# Mutations in a minibinder directed at a DUF58 protein

The target is a DUF58 domain-containing protein from Planctomycetia.

Target sequence, possibly a single domain: MNWERSSAYRYLRFLWHFRFTTSGKWMVAGLMLSAMLGSASVETPIYQIFCALFAFFFIDRIVGYTMRPKIDVAYQFPDRTTAKESVQGTFKLDNQGRWTAYDVGVRFFRLPKNIEQPDVETTFGQIASGGSLRTTLRLKPNRRGLYTLPRPRAYSTFPFHLFRDGRSKSEALTLLVLPHFHPLVNRAESH

Starting minibinder sequence: DFMLEFIIKVLTGDDGNDDVKLFVIIFLYFIAVFDDDDDDEEERKAVKDFKKTLEKQLKDLLQ

The predicted pose of the binder on its target:
Amino acid sequence: MNWERSSAYRYLRFLWHFRFTTSGKWMVAGLMLSAMLGSASVETPIYQIFCALFAFFFIDRIVGYTMRPKIDVAYQFPDRTTAKESVQGTFKLDNQGRWTAYDVGVRFFRLPKNIEQPDVETTFGQIASGGSLRTTLRLKPNRRGLYTLPRPRAYSTFPFHLFRDGRSKSEALTLLVLPHFHPLVNRAESH
Amino acid sequence: DFMLEFIIKVLTGDDGNDDVKLFVIIFLYFIAVFDDDDDDEEERKAVKDFKKTLEKQLKDLLQ
Repeated sequence: MNWERSSAYRYLRFLWHFRFTTSGKWMVAGLMLSAMLGSASVETPIYQIFCALFAFFFIDRIVGYTMRPKIDVAYQFPDRTTAKESVQGTFKLDNQGRWTAYDVGVRFFRLPKNIEQPDVETTFGQIASGGSLRTTLRLKPNRRGLYTLPRPRAYSTFPFHLFRDGRSKSEALTLLVLPHFHPLVNRAESH
Repeated sequence: DFMLEFIIKVLTGDDGNDDVKLFVIIFLYFIAVFDDDDDDEEERKAVKDFKKTLEKQLKDLLQ
């Protein structure tokens, strides 16, 4: 039981918070609810709902696994950022897989508590096999400090936007956040 | 958050609905099998340990 908390629990949290989209979480809730009602009831409509949801999820997992991308992520953020202001990072996504990646996105798992990612459900279209895509993501640090950003992970939500599939190679970076008091720098630059 | 704790309770509980627990174990195992090919060795180990935990719970449930 204690060993399950250290390792297995970490993976379960990763599945729930990263792999499942908001739509996927609702699908799981529907599956669990229909399973509980079907177990306690003999009504035929409950079984039909459960089977339909399961079939839909099963198809999503087969297609998503078959077409899962391998995406190398290169990214950078400004060396210095200001607290309570959004900062944009530039991302380059290189598709290393055999399949065209559809509905591609990139996201951090377990950002530091004082850093927010406002664009959590954004996807950027497609990347052909061997191609690349350039995009941006925003982070909003709420307090000054030196933060270690976990490695960002690229994914695909094709076909049904239920599950974030894919493998990605990326590195963690350090983000330096300065106090909120440099408005005069912008005025000096206008000259 | 609330759903995650409910899933954990279903997996760790000994006196729940066995049909729901069986479904949750098989469901998560199926997902974990397809997630086994991660590049990061620490993440591969976490997936492997999760699969072993589910296999043990499945064996205990079916006895």

All structures and effects on binding described here are computed estimates, and none has been tested by experiment.

1. The first candidate has phenylalanine in place of the binder's Asp38 and arginine in place of its Phe50. It scores far below the starting design, which remains the running best. Originally, Asp38 forms salt bridges from a loop to target Arg151 and Arg153, while Phe50, in helix 3, lies against target Ala8, Tyr11 and Leu12. The candidate yields no reliable bound structure. Losing those bridges or forcing a charge onto a nonpolar patch could each be responsible.

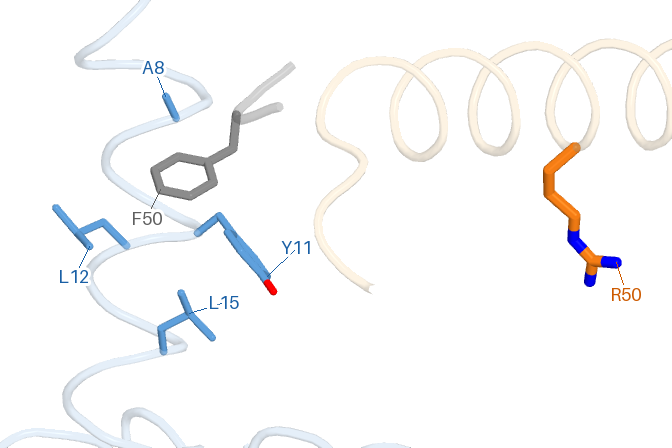
Arginine (orange) in place of Phe50 (gray), overlaid on the earlier design's pose, with target Ala8, Tyr11, Leu12 and Leu15 (blue). The close-ups each come from a single predicted structure, whose polar contacts are dashed; some don't hold up in repeat predictions, and the text doesn't count them.

2. Leucine in place of Phe34, in binder helix 2, is predicted to strengthen binding and gives a new running best. Both side chains meet target Tyr65, but Leu34 adds a backbone hydrogen bond to target Arg68, and binder Asp37 gains a salt bridge to target Arg167. The smaller side chain may let the helix end and adjoining loop settle more favorably.

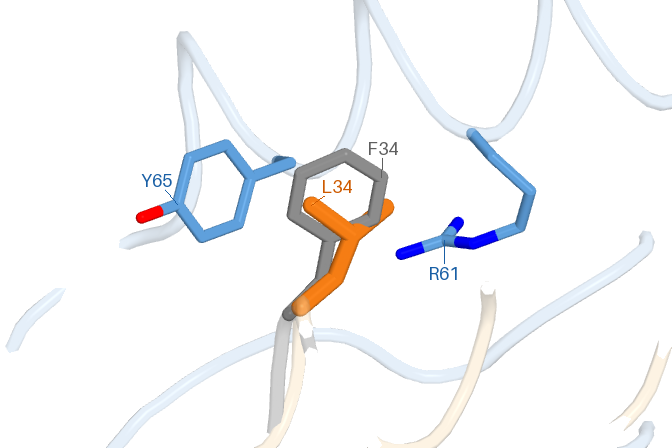
Leucine in place of Phe34, with target Arg61 and Tyr65.

3. With valine in place of the binder's Leu34, predicted binding weakens, so leucine stays. Valine still touches target Tyr65, but the bond to Arg68 and the bridge to Arg167 disappear. Binder Phe23 trades target Phe54 for Ala35, and binder Phe27 leaves target Phe20. Valine may be too short here, and its β-branching is less suited to a helix.

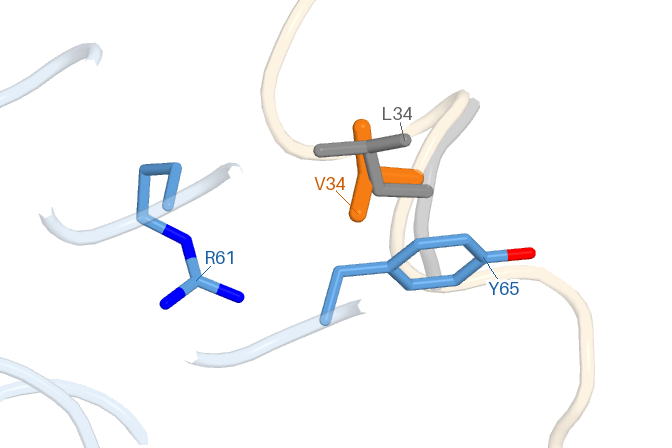
Valine in place of Leu34, with target Arg61 and Tyr65.

4. The next candidate carries phenylalanine in place of binder Val20 and proline in place of Asp38. It scores above the running best, and both mutations are kept. In helix 2, Val20 reaches only target Met36, whereas the ring also covers Met32 and Ala35. Binder Val24 now meets Met32 as Phe6 and Ile7 leave it. Pro38 gives up the salt bridges and only grazes target Arg167. Broader nonpolar coverage is a plausible source of the gain, though neither mutation is tested alone.

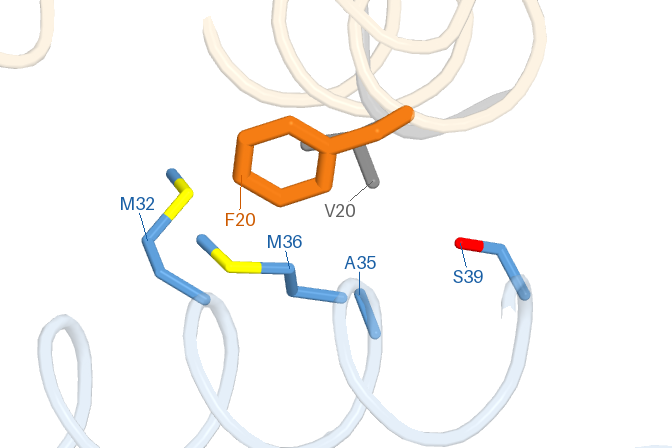
Phenylalanine in place of Val20, with target Met32, Ala35, Met36 and Ser39.

5. Tyrosine in place of binder Leu4, together with methionine in place of Leu34, is predicted to weaken binding, and neither is retained. In helix 1, Leu4 contacts target Leu12, Arg13, Trp16 and His17; tyrosine loses His17 but packs against and hydrogen-bonds to Tyr9. Met34 extends beyond target Tyr65 to Arg61 and Ile62, while binder Ile8 loses target Trp3. These mostly added contacts do not explain the decline or show which mutation causes it.

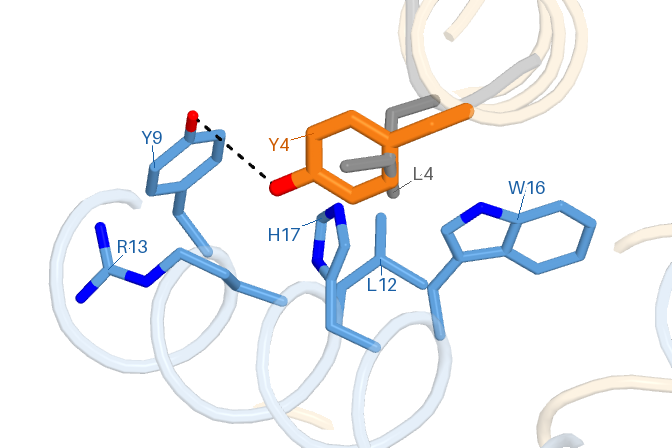
Tyrosine in place of Leu4, with target Tyr9, Leu12, Arg13, Trp16 and His17.

6. Leucine in place of Ile8, in binder helix 1, leaves predicted binding about the same, and the running best stands. Both isomers rest on target Trp3 and Tyr9, suggesting that this aromatic patch is indifferent to where the side chain branches. A new salt bridge from binder Asp39 to target Arg151 brings no evident benefit.

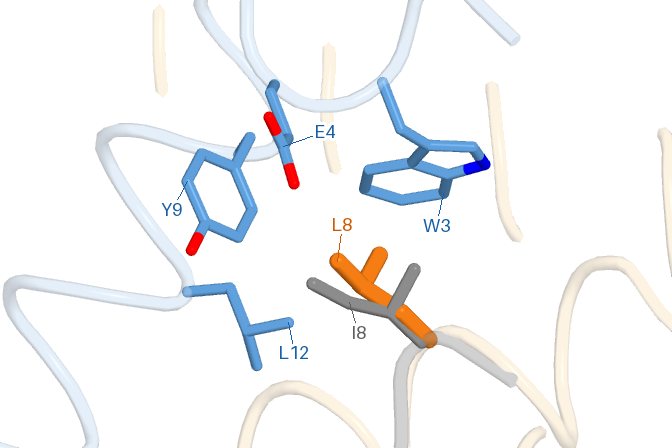
Leucine in place of Ile8, with target Trp3, Glu4, Tyr9 and Leu12.

7. A candidate with phenylalanine in place of Ala32, in binder helix 2, scores far below the running best and is discarded. The alanine makes only marginal contact with target Tyr11, and the mutant has no dependable modeled pose. There is probably no room for a ring, either against the target or among the binder's own helices.

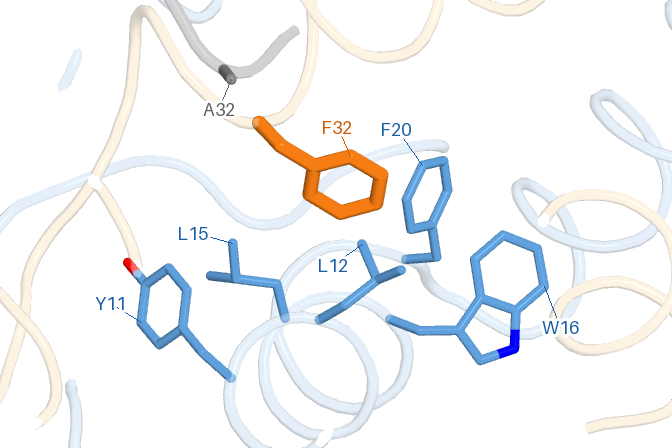
Phenylalanine in place of Ala32, with target Tyr11, Leu12, Leu15, Trp16 and Phe20.

8. Valine in place of Ile31, also in binder helix 2, scores level with the running best, so isoleucine remains. Either residue nestles among target Leu15, Phe20, Phe57 and Phe163. This hydrophobic pocket appears to accept a branched side chain one carbon shorter.

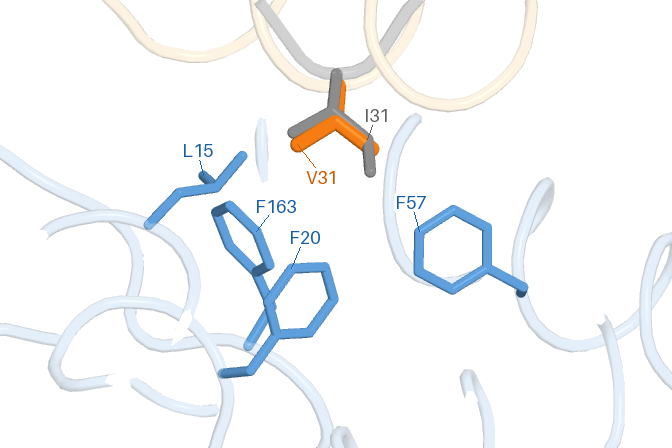
Valine in place of Ile31, with target Leu15, Phe20, Phe57 and Phe163.

9. Proline in place of the binder's Leu4 is predicted to strengthen binding and enters the running best. It keeps target Leu12 and Trp16, releases Arg13 and His17, and picks up Tyr9, while binder Ile8 gains target Leu12. Proline is often tolerated in the first turn of a helix, and its compact ring may fit these aromatic and aliphatic neighbors more snugly.

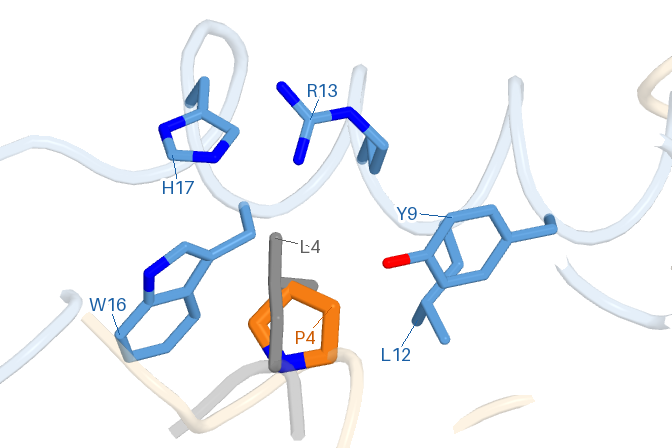
Proline in place of Leu4, with target Tyr9, Leu12, Arg13, Trp16 and His17.

10. Asparagine in place of Thr53, in binder helix 3, makes little difference to predicted binding and is not adopted. Threonine only brushes target Ala8, and asparagine finds no consistent partner, so there seems to be little to lose at this position.

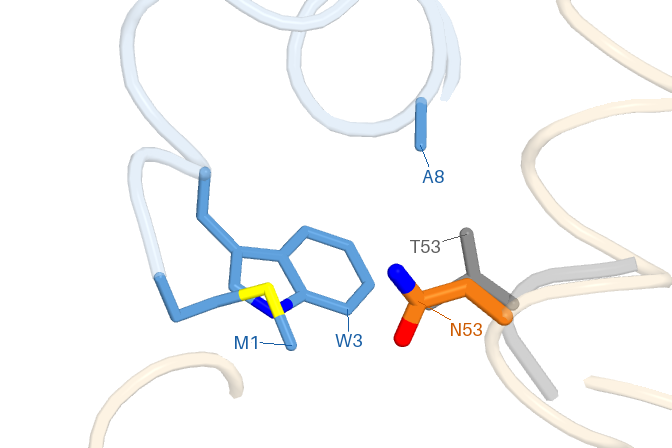
Asparagine in place of Thr53, with target Met1, Trp3 and Ala8.

11. Proline in place of the binder's Ile31 is predicted to weaken binding greatly, and the running best is unchanged. The binder shifts, and residue 31 leaves the pocket of target Leu15, Phe20, Phe57 and Phe163 to skim Arg61 and Tyr65. Binder Asn17 loses its hydrogen bond to target Ser39, and new backbone bonds to target Arg19 and Arg151 do not compensate. Lacking an amide hydrogen, proline probably distorts helix 2 where valine could preserve it.

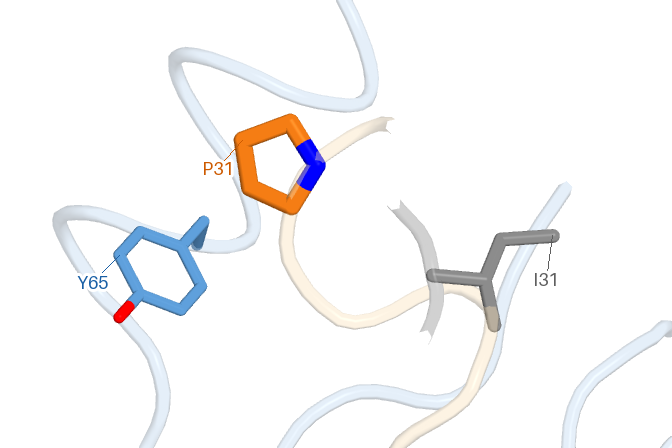
Proline in place of Ile31, with target Tyr65 and the old binder overlaid on the new pose.

12. With tyrosine in place of Phe6, in binder helix 1, the candidate scores about even with the running best and is set aside. Each ring has only glancing contact with target Met36, so the hydroxyl presumably matters little. Small changes elsewhere, including a bridge from binder Asp37 to target Arg167, have no clear net effect.

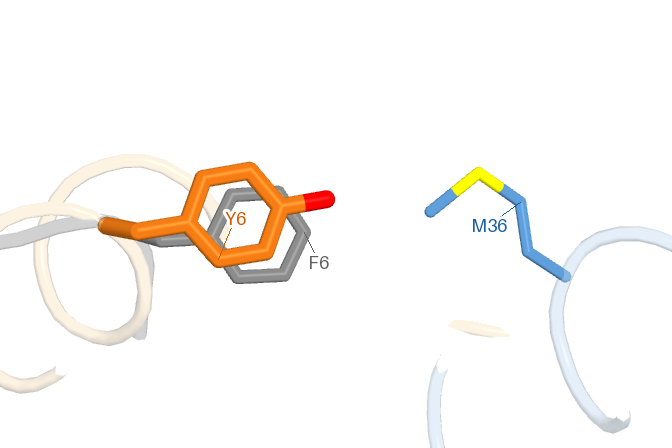
Tyrosine in place of Phe6, with target Met36.

13. Valine in place of binder Ile8, combined with arginine in place of Val47, scores above the running best, and both are carried forward. Val8 keeps target Trp3 and Tyr9 but loses Leu12. In helix 3, Arg47 lies against target Tyr11 as valine did, perhaps using its aliphatic stem. Binder Leu11 and Phe50 now reach target Trp3, and binder Asp36 hydrogen-bonds to the backbone of target Arg167. Better enclosure of Trp3 may help, but the contributions of the mutations cannot be separated.

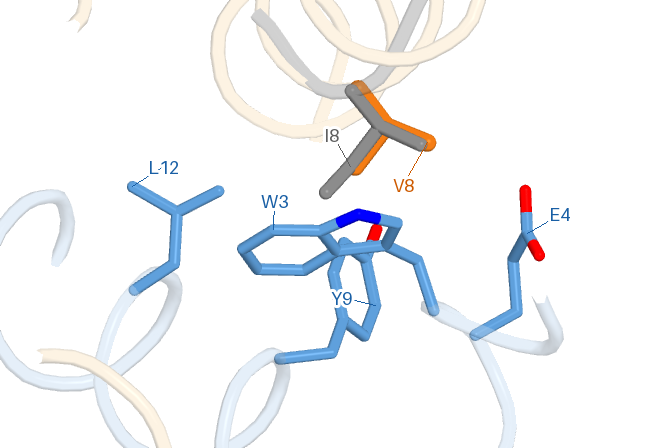
Valine in place of Ile8, with target Trp3, Glu4, Tyr9 and Leu12.

14. Isoleucine in place of Glu43, in binder helix 3, is predicted to strengthen binding, and this candidate becomes the running best. The glutamate's salt bridges to target Arg151 and Arg153 give way to packing against Tyr11 and Phe14. Binder Asp40 takes up a bridge to Arg151, while binder Asp36 exchanges its bridge to target Arg68 for a backbone hydrogen bond and loses its bond to Arg167. The likely advantage is that isoleucine covers aromatic surface while the acidic loop still supplies the charge.

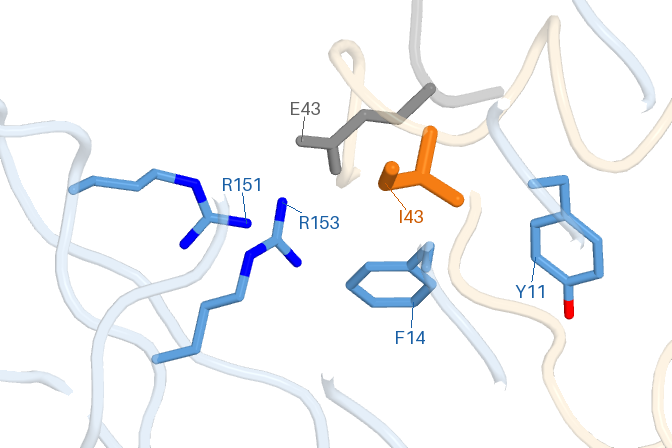
Isoleucine in place of Glu43, with target Tyr11, Phe14, Arg151 and Arg153.

15. Serine in place of Asn17, in the loop before binder helix 2, leaves predicted binding essentially unchanged and is not kept. Asparagine hydrogen-bonds to target Ser39, which the shorter serine scarcely reaches. That bond therefore appears to contribute little.

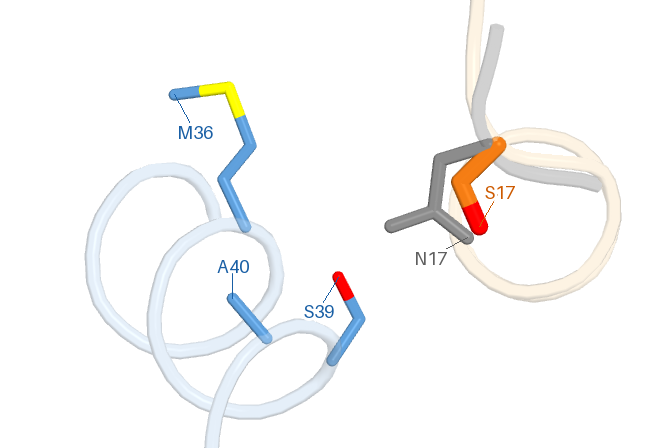
Serine in place of Asn17, with target Met36, Ser39 and Ala40.

The best design overall is candidate 14, which scores far above the start and has a confidently predicted interface. It carries Pro4, Val8, Phe20, Leu34, Pro38, Ile43 and Arg47.

Final sequence: DFMPEFIVKVLTGDDGNDDFKLFVIIFLYFIAVLDDDPDDEEIRKARKDFKKTLEKQLKDLLQ

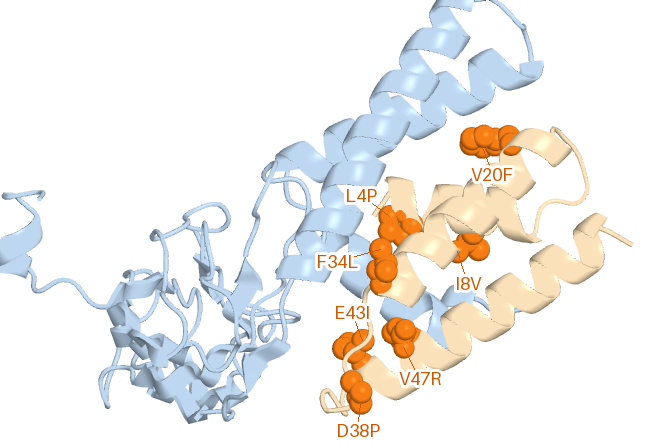
The final complex, with the target in pale blue, the binder in pale orange and side chains that differ from the start as orange spheres.

The predictions favor a largely hydrophobic interface built around an intact helix 2. Binder Phe20, Phe23, Phe27 and Phe30 cover the target's nonpolar surface, including Met32, Ala35, Met36, Phe54 and Phe57. Position 31 suits isoleucine or valine in the pocket of target Leu15, Phe20, Phe57 and Phe163, and position 34 does best with leucine against target Tyr65.

On the target's N-terminal helical region, the models favor proline at binder position 4, an aliphatic residue at 8 and isoleucine at 43. Binder Phe50 and Arg47 also lie against target Tyr11, although their individual importance is untested. Acidic binder residues 35, 40 and 42 answer target Arg19, Arg151 and Arg153, yet the salt bridges from 38 and 43 appear dispensable. Positions 6, 17 and 53 tolerate the conservative mutations tried.

The predictions argue against proline at 31, a bulky ring at 32, valine at 34, and the pairings of Phe38 with Arg50 and Tyr4 with Met34.